# A nanobody against a strand and helix surface

The surface this nanobody covers combines β-strands, with backbone open to hydrogen bonding, and a neighboring helix where hydrophobic side chains lie close to glutamates. It belongs to a DUF7264 domain-containing protein from Rhodococcus, and the sequence used may be just one domain of it.

Target sequence: MADALNDTKKIVRPLELTRGEDFQLIVRPQSGLFQTGTTARIDFFTDPDAGSVTASWSASVSTAQAVWKVESEVADLVKVGTAYLLYFSFPGSPRIDFCRAYGNVVRAQPRSKIS

Starting nanobody: QVQLQESGGGLVQAGGSLTLSCAVSGLIDRIFYMGWFRQAPGKEREFVAAILKVSGKTYYTDSVKGRFTISRDNAKNTVFLQMNSLKPEDTAVYYCAASLIYSADLYRPEGLYQYWGQGTQVTVSS

The two are predicted to dock like this:
């Protein structure tokens, strides 16, 4: 169901990470351009007891797109099954925050140990 | 939740060296970046150096490249700034900072960092 104010759709999907590879995600506005001052982040909830954020990845945001580039050493820290929320925060008084996507981390099974 | 304590500041002659230390405690496992910033009198606080905890990758502002080295002792939870070939323009209060937010491109702005030390004065005389 799209958000009524700016026609933003929430996406329920797994966040696919591949062990040993850098992660890259590009998100474009559904219409027009991002306002100057827009920020975006992916928050992770890796504590089994918590609704609290345990890791956060900030995007580089231009008017055309939001880009996450995450080195494999950072991305590999996130466990399979970790819940995530992808947020945009738009400028305003007050600022308007929207969850664009949410789900859980998945990745291909690492190859079996060879030894 | 993260506590930072700088040490090692002082007075040094131009061309000399100092090593700054930053002891880190609290939620250390959540830290992505440790950084050093400095603020000269009448100026805005500026980025000096950063280190990405997981990889040890380092970053420097242009004016200190080749003279300053950021390093980390993971066993002691301490971050260092080795400052060589000091110049009078390096005179400033130096701050240690920590970020729980990862960003590949935006580690320079002070707004990325949530935790700061009290600062240590470095004075470089002519």
């Amino acid at each position: 169901m799209a958000d009524a104010l700016n026609d933003t759709k929430k996406i329920v999907r797994p966040l696919e990470l591949t062990r040993g590879e850098d992660f890259q995600l590009i998100v474009r506005p559904q219409s027009g351009l991002f306002q100057t001052g827009t920020t975006a982040r992916i928050d992770f909830f890796t504590d089994p007891d918590a609704g609290s954020v345990t890791a956060s990845w900030s995007a580089s945001v231009s008017t055309a797109q939001a880009v996450w580039k995450v080195e494999s050493e950072v991305a590999d820290l996130v466990k399979v099954g970790t819940a995530y929320l992808l947020y945009f925060s738009f400028p305003g008084s007050p600022r308007i925050d929207f969850c664009r996507a949410y789900g859980n981390v998945v990745r291909a099974q690492p190859r079996s140990k060879i030894s | 939740q993260v506590q930072l304590q700088e040490s090692g500041g002082g007075l040094v002659q131009a061309g000399g060296s100092l090593t700054l230390s930053c002891a880190v405690s609290g939620l250390i496992d959540r830290i992505f970046y440790m950084g050093w910033f400095r603020q000269a009198p009448g100026k805005e606080r500026e980025f000096v150096a950063a280190i990405l905890k997981v990889s040890g990758k380092t970053y420097y502002t242009d004016s200190v490249k080749g003279r300053f080295t950021i390093s980390r002792d993971n066993a002691k939870n301490t971050v260092f700034l080795q400052m060589n070939s000091l110049k009078p323009e390096d005179t400033a209060v130096y701050y240690c900072a920590a970020s729980l937010i990862y960003s590949a491109d935006l580690y320079r702005p002070e707004g990325l960092y949530q935790y700061w030390g009290q600062g240590t004065q470095v004075t470089v005389s002519s």

Structures and outcomes alike are computed rather than measured, with each effect judged from a predicted interface. Numbering runs sequentially along each chain, without an antibody scheme, and residues are the binder's unless marked as the target's. Each trial alters the template, meaning the best design so far, and is compared with it.

## CDR1 and CDR2 along the strand and helix

Problem 1. What happens with serine in place of Arg30 in CDR1 and isoleucine in place of Val54 in CDR2?

Solution. Predicted affinity decreases sharply, and the template stays. Arg30 hydrogen-bonds to the backbone of target Val53 and Thr54, while binder Val54 rests against target Glu73, Val74 and Leu77 in the helix. The variant cannot be placed reliably. Serine may lack the reach and isoleucine may crowd the helix, but their effects cannot be separated.

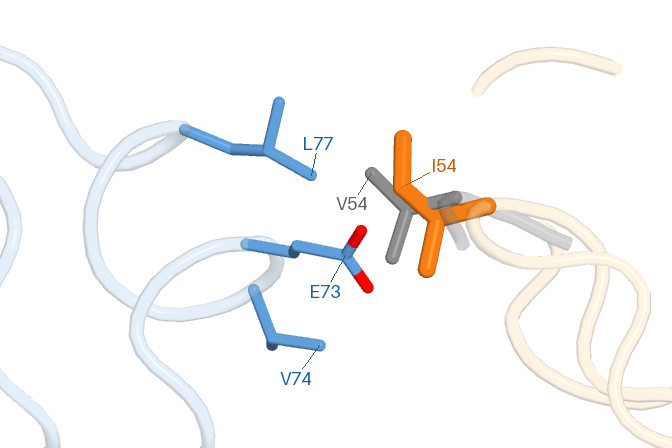
Isoleucine in place of Val54 beside target Glu73, Val74 and Leu77, with the old side chain gray, the new one orange and target residues blue. Dashes in these pictures mark polar contacts in a single prediction; the description keeps to bonds found in a majority of the models.

Problem 2. How does arginine in place of Tyr59, in CDR2, fare?

Solution. It ranks worse and is set aside. Tyr59 grazes target Glu71, so a positive charge might seem a natural partner. Here, however, arginine makes no lasting contact, and Val54 loses its packing against target Val74, which may explain the decline.

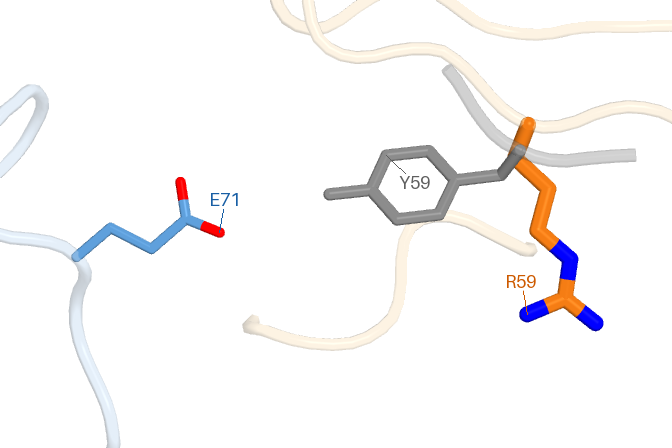
Arginine in place of Tyr59, with target Glu71.

Problem 3. What follows from proline in place of Ser55 in CDR2 and serine in place of Asp105 in CDR3?

Solution. This is a far poorer predicted binder, and neither substitution is kept. Ser55 only brushes target Glu73, as Asp105 does target Ser60 and Lys69, and the variant has no dependable bound arrangement. Such faint contacts do not explain the loss. Proline restricts the backbone and might distort CDR2, but it is not tested alone.

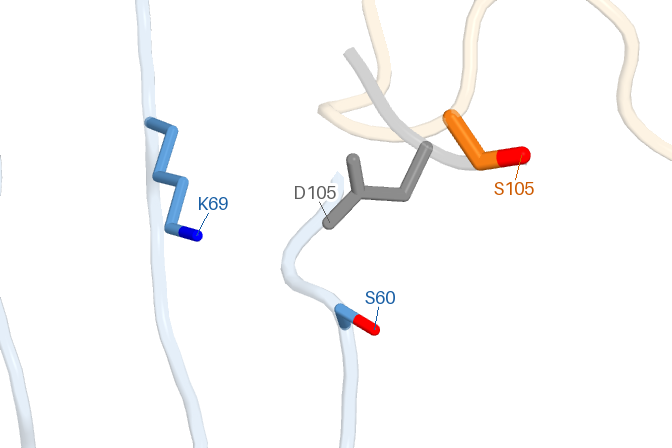
Serine in place of Asp105, overlaid on the template's pose, with target Ser60 and Lys69.

## CDR3 and its neighbors over the strands

Problem 4. What about valine in place of Met34 in CDR1, with tyrosine in place of Ala104 in CDR3?

Solution. Predicted binding is improved, and both substitutions enter the template. Neither residue at position 34 keeps contact with the target. Ala104 lies against target Lys69, whereas the larger tyrosine also reaches target Glu71. Tyr102 gains a hydrogen bond to that glutamate, although Val54 loses its packing against target Val74. A ring covering both long side chains plausibly helps, but an indirect contribution from Val34 remains possible.

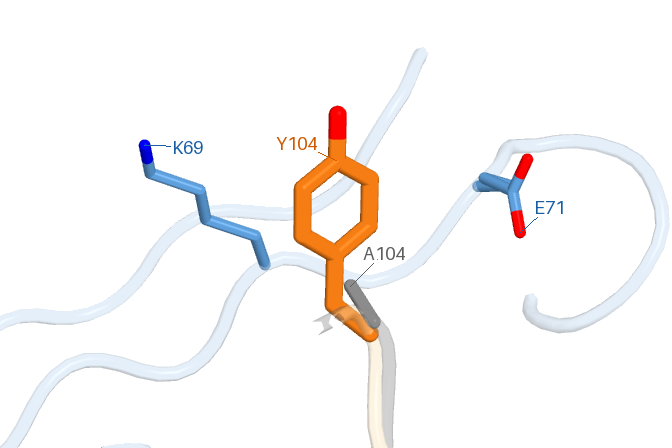
Tyrosine in place of Ala104, with target Lys69 and Glu71.

Problem 5. How does the template respond to threonine in place of Arg30, tyrosine in place of Val54 and, in CDR3, phenylalanine in place of Tyr102?

Solution. The variant is predicted to bind much more weakly and is dropped. In the template, Arg30 leans on target Thr54, and Val54 on target Glu73 and Leu77. Tyr102 pairs its backbone with target Ser56 and Ser58, nestles against target Trp57, Val70 and Val74, and hydrogen-bonds to target Glu71. No trustworthy pose emerges for the variant, so lost reach, added bulk and the missing hydroxyl all remain possible causes.

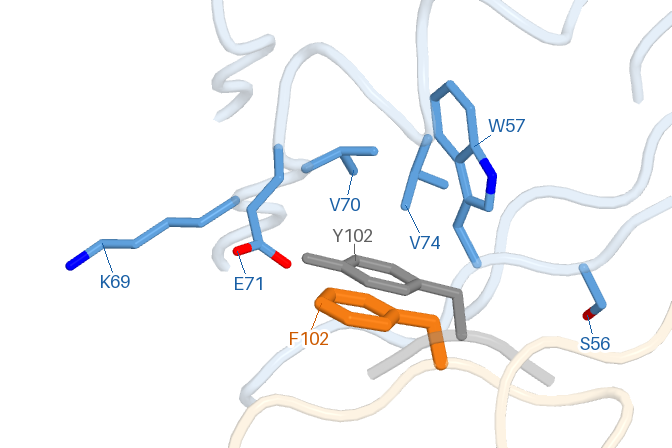
Phenylalanine in place of Tyr102, overlaid on the template's pose, with target Ser56, Trp57, Lys69, Val70, Glu71 and Val74.

Problem 6. What does valine in place of Ile101, in CDR3, do?

Solution. Predicted binding is essentially unchanged, so isoleucine stays. Ile101 sits against target Ser56, and valine against target Ser56 and Ser58. These small polar partners seem to offer little reward for isoleucine's extra carbon.

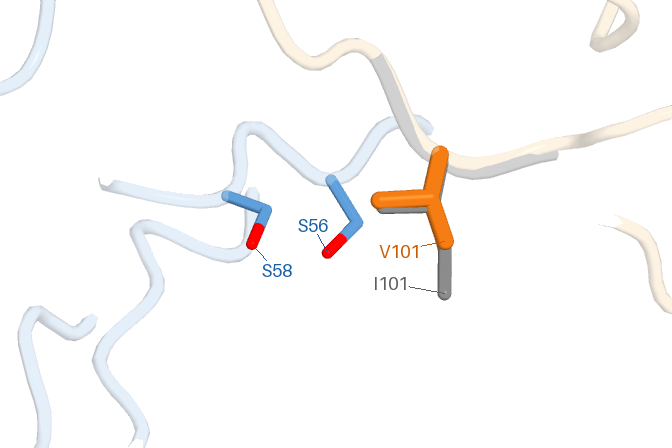
Valine in place of Ile101, with target Ser56 and Ser58.

Problem 7. What comes of arginine in place of Phe32 in CDR1 and aspartate in place of Leu100 in CDR3?

Solution. The pair ranks far worse and is discarded. Phe32 covers target Ala55 and Val74, while Leu100 skims target Ser56. The variant's placement is too uncertain for its contacts to be read. Both substitutions put charge where a hydrophobic group sits, so either could disturb packing at the interface or within the loops.

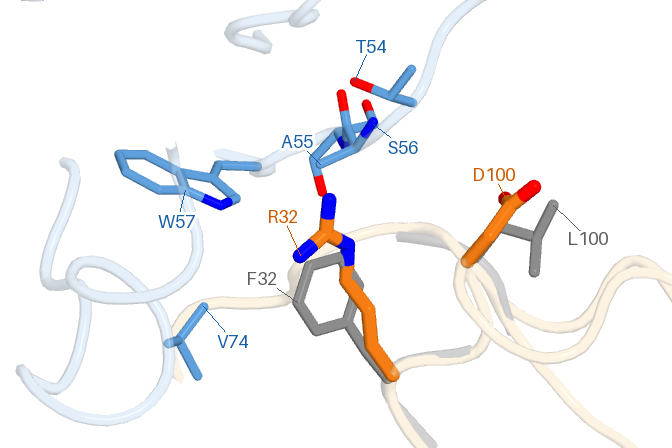
Arginine in place of Phe32 and aspartate in place of Leu100, overlaid on the template's pose, with target Thr54, Ala55, Ser56, Trp57 and Val74.

Problem 8. Where does asparagine in place of Asp105 leave the design?

Solution. It ranks about the same, and the template stands. Aspartate makes only glancing contact with target Ser60, and its neutral counterpart has no stable partner. The charge here appears to matter little.

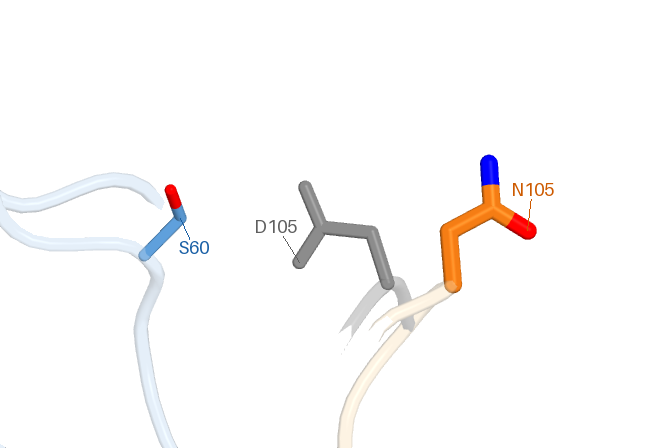
Asparagine in place of Asp105, with target Ser60.

Problem 9. And asparagine in place of Ser103, in the same loop?

Solution. Predicted affinity increases, and Asn103 is carried forward. Serine scarcely reaches target Ser58. Asparagine hydrogen-bonds to the backbone of target Ser58 and Ala59 and to the side chains of target Ser58 and Ser60, while Leu106 settles against target Ser60. The longer side chain, whose amide both donates and accepts hydrogen bonds, seems well matched to this polar strand.

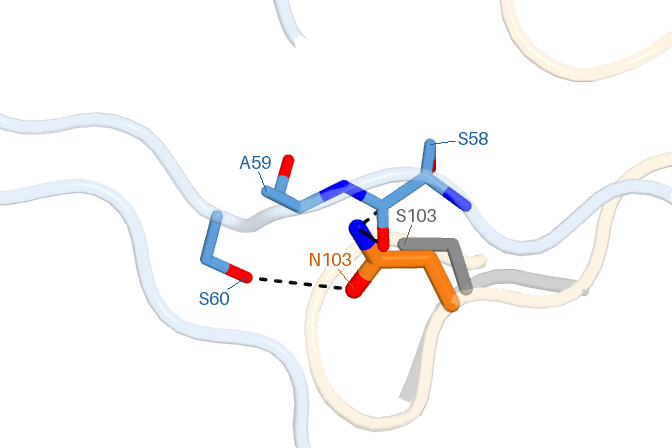
Asparagine in place of Ser103, with target Ser58, Ala59 and Ser60.

Problem 10. What results from phenylalanine in place of Leu52 in CDR2, with glutamate in place of Asn103 and isoleucine in place of Leu112 in CDR3?

Solution. Predicted binding is greatly reduced, and none is retained. Phenylalanine meets target Val74 as leucine does. Glutamate touches and hydrogen-bonds to target Ser58 but loses the bonds to the target's backbone and Ser60, perhaps because a carboxylate cannot donate. Ile112 gives up a faint contact with target Ser58. Elsewhere, Ile101 gains packing against target Ser56, but Lys57 loses its salt bridge to target Glu71 and Leu106 its packing against target Ser60. No single substitution can be blamed.

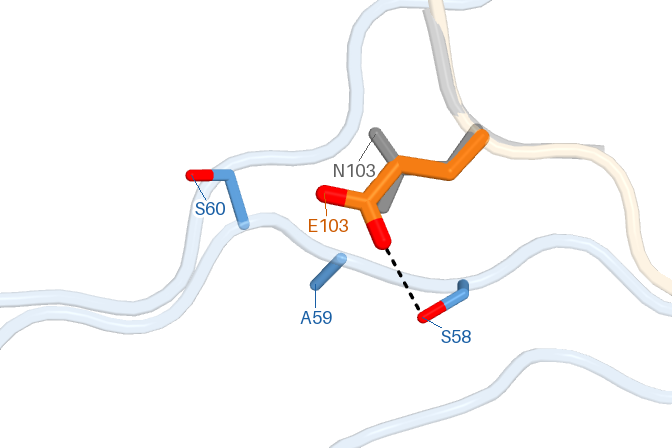
Glutamate in place of Asn103, with target Ser58, Ala59 and Ser60.

## The helix, its glutamates and the nearby strand

Problem 11. What is the effect of arginine in place of Tyr59 together with threonine in place of Ile101?

Solution. Predicted affinity holds about level, so the template stays. Tyrosine's light touch on target Glu71 gives way to an arginine with no persistent partner. Threonine rests on target Ser58, as isoleucine does in this template, suggesting that either β-branched side chain can fill the space.

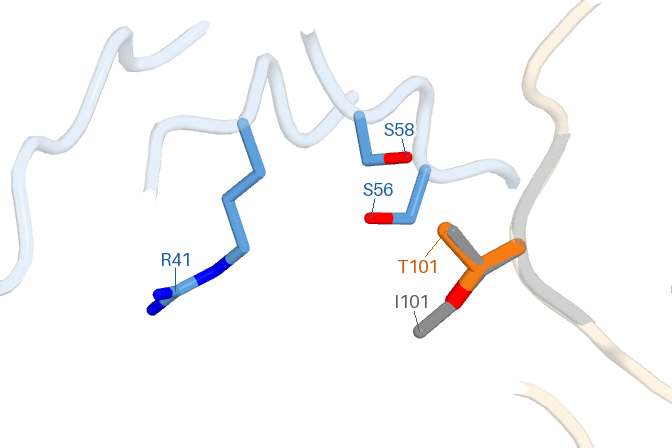
Threonine in place of Ile101, with target Arg41, Ser56 and Ser58.

Problem 12. How does arginine in place of Tyr59 fare alone on the current template?

Solution. It ranks about the same and is not adopted. Both side chains merely graze target Glu71. The same substitution ranks worse on the starting design, so its effect evidently depends on the rest of the binder.

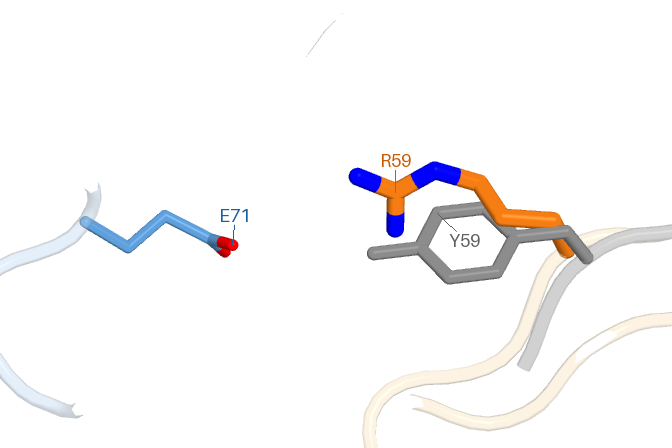
Arginine in place of Tyr59, with target Glu71.

Problem 13. What happens with tryptophan in place of Val54?

Solution. The result is a much poorer predicted binder, and valine remains. Valine fits against target Glu73 and Leu77, whereas tryptophan keeps only the leucine. The indole is probably too bulky for this spot on the helix. That reading also fits the isoleucine and tyrosine variants, though those carry other substitutions.

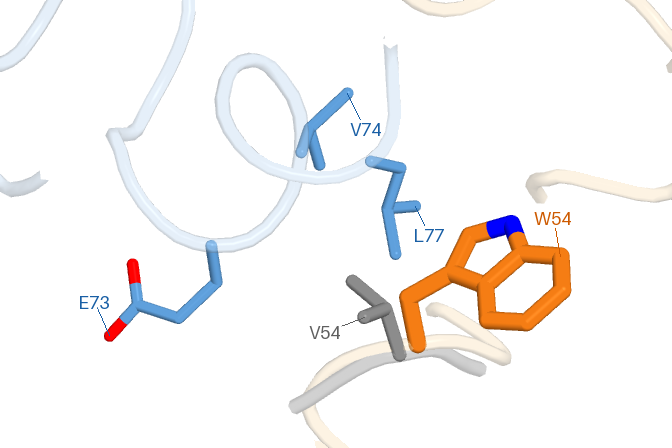
Tryptophan in place of Val54, with target Glu73, Val74 and Leu77.

Problem 14. What if arginine in place of Tyr59 and threonine in place of Ile101 are joined by glutamate in place of Pro109, in CDR3?

Solution. This design is predicted to bind more tightly and becomes the template. Arg59 now forms a salt bridge with target Glu71, and Thr101 stays against target Ser58. Lys57 gains a salt bridge to target Glu73, Ser55 packs against that same residue, and Val54 regains target Val74, while Leu106 eases away from target Ser60.

Only Glu109 distinguishes this design from that of trial 11, so it makes the difference in this background. Yet neither proline nor glutamate there holds any target contact. Removing proline's constraint may let the loops seat differently, though the contacts do not show how.

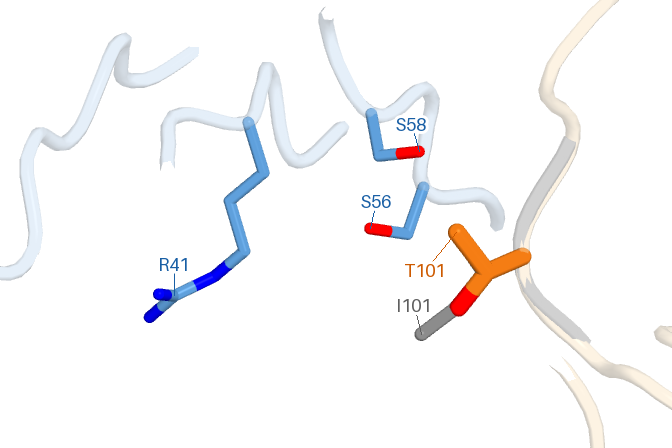
Threonine in place of Ile101, with target Arg41, Ser56 and Ser58.

## The aromatic contacts and the rim

Problem 15. What do lysine in place of Arg30 and phenylalanine in place of Tyr102 bring?

Solution. Predicted affinity decreases, and both are left behind. Lysine keeps the hydrogen bond to the backbone of target Val53 but loses the packing against target Thr54. Phenylalanine preserves the backbone pairing and the contacts with target Val70 and Val74, but loses target Trp57 and the hydrogen bonds to target Glu71. The missing hydroxyl is a likely contributor, although the trial does not isolate it.

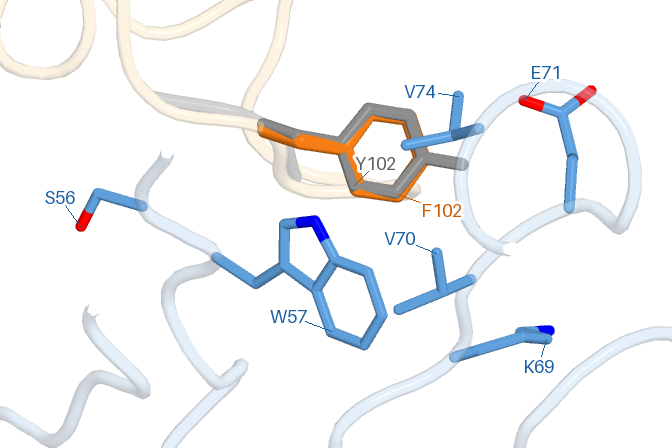
Phenylalanine in place of Tyr102, with target Ser56, Trp57, Lys69, Val70, Glu71 and Val74.

Problem 16. How about histidine in place of Phe32 and isoleucine in place of Leu112?

Solution. The variant is predicted to bind more weakly, so the template holds. Phe32 presses on target Ala55 and Val74, whereas histidine only brushes these and target Ser56 and Trp57. Ile112 again loses the marginal contact with target Ser58. A smaller, more polar ring probably suits this hydrophobic patch less well, though Ile112 may share responsibility.

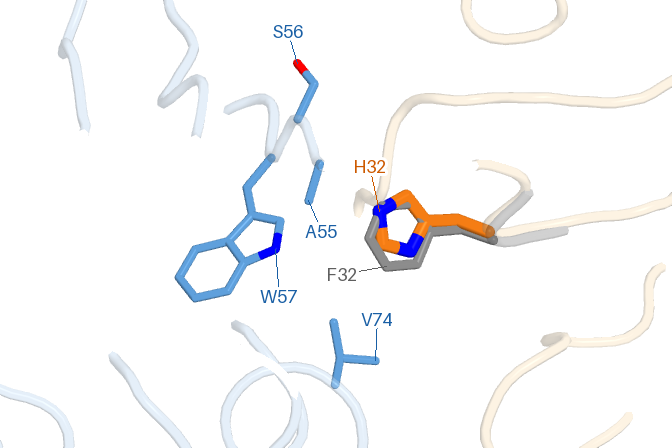
Histidine in place of Phe32, with target Ala55, Ser56, Trp57 and Val74.

Problem 17. What follows from methionine in place of Leu106, in CDR3?

Solution. Predicted binding is about unchanged, and leucine stays. Either side chain just skims target Ala59 and Ser60, as might be expected at a tolerant rim position. Arg59 loses its salt bridge to target Glu71 without evident cost, which cautions against crediting that bridge too heavily.

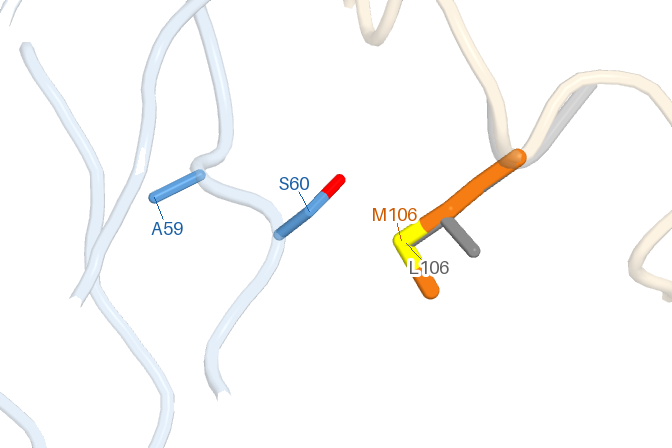
Methionine in place of Leu106, with target Ala59 and Ser60.

## The whole interface

The best design comes from trial 14 and ranks far better than the start. It carries Val34, Arg59, Thr101, Asn103, Tyr104 and Glu109, and its interface is predicted with confidence.

Final nanobody: QVQLQESGGGLVQAGGSLTLSCAVSGLIDRIFYVGWFRQAPGKEREFVAAILKVSGKTRYTDSVKGRFTISRDNAKNTVFLQMNSLKPEDTAVYYCAASLTYNYDLYREEGLYQYWGQGTQVTVSS

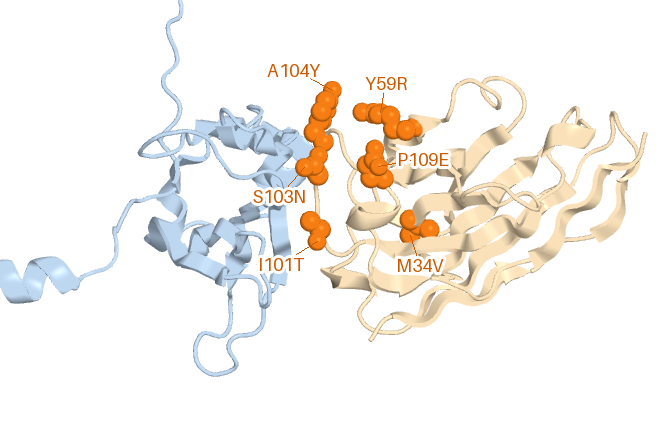
The final complex, with the target pale blue, the binder pale orange and side chains that differ from the start as orange spheres.

The predictions favor a binder whose CDR3 pairs with the target's strand at Ser56 and Ser58. Tyrosine at binder position 102 combines that pairing with hydrophobic packing and hydrogen bonds to target Glu71. Beside it, they favor an amide at 103 for the serine-rich strand and, less certainly, an aromatic ring at 104 across target Lys69 and Glu71.

Around target Val74, the favored designs keep hydrophobic Phe32 and Leu52 and a compact Val54. Arg30 reaches the backbone of target Val53, and Lys57 meets the target's glutamates. Arg59 joins it only alongside Thr101 and Glu109, a reminder that residues away from the contact surface can matter.

Binder positions 101, 105 and 106 tolerate the conservative substitutions tried. The clearest thing to avoid is bulk at 54. With less certainty, because the substitutions come in combinations, the predictions also disfavor polar or charged residues at 32, acids at 100 or 103, proline at 55, and the loss of Arg30 or the hydroxyl of Tyr102.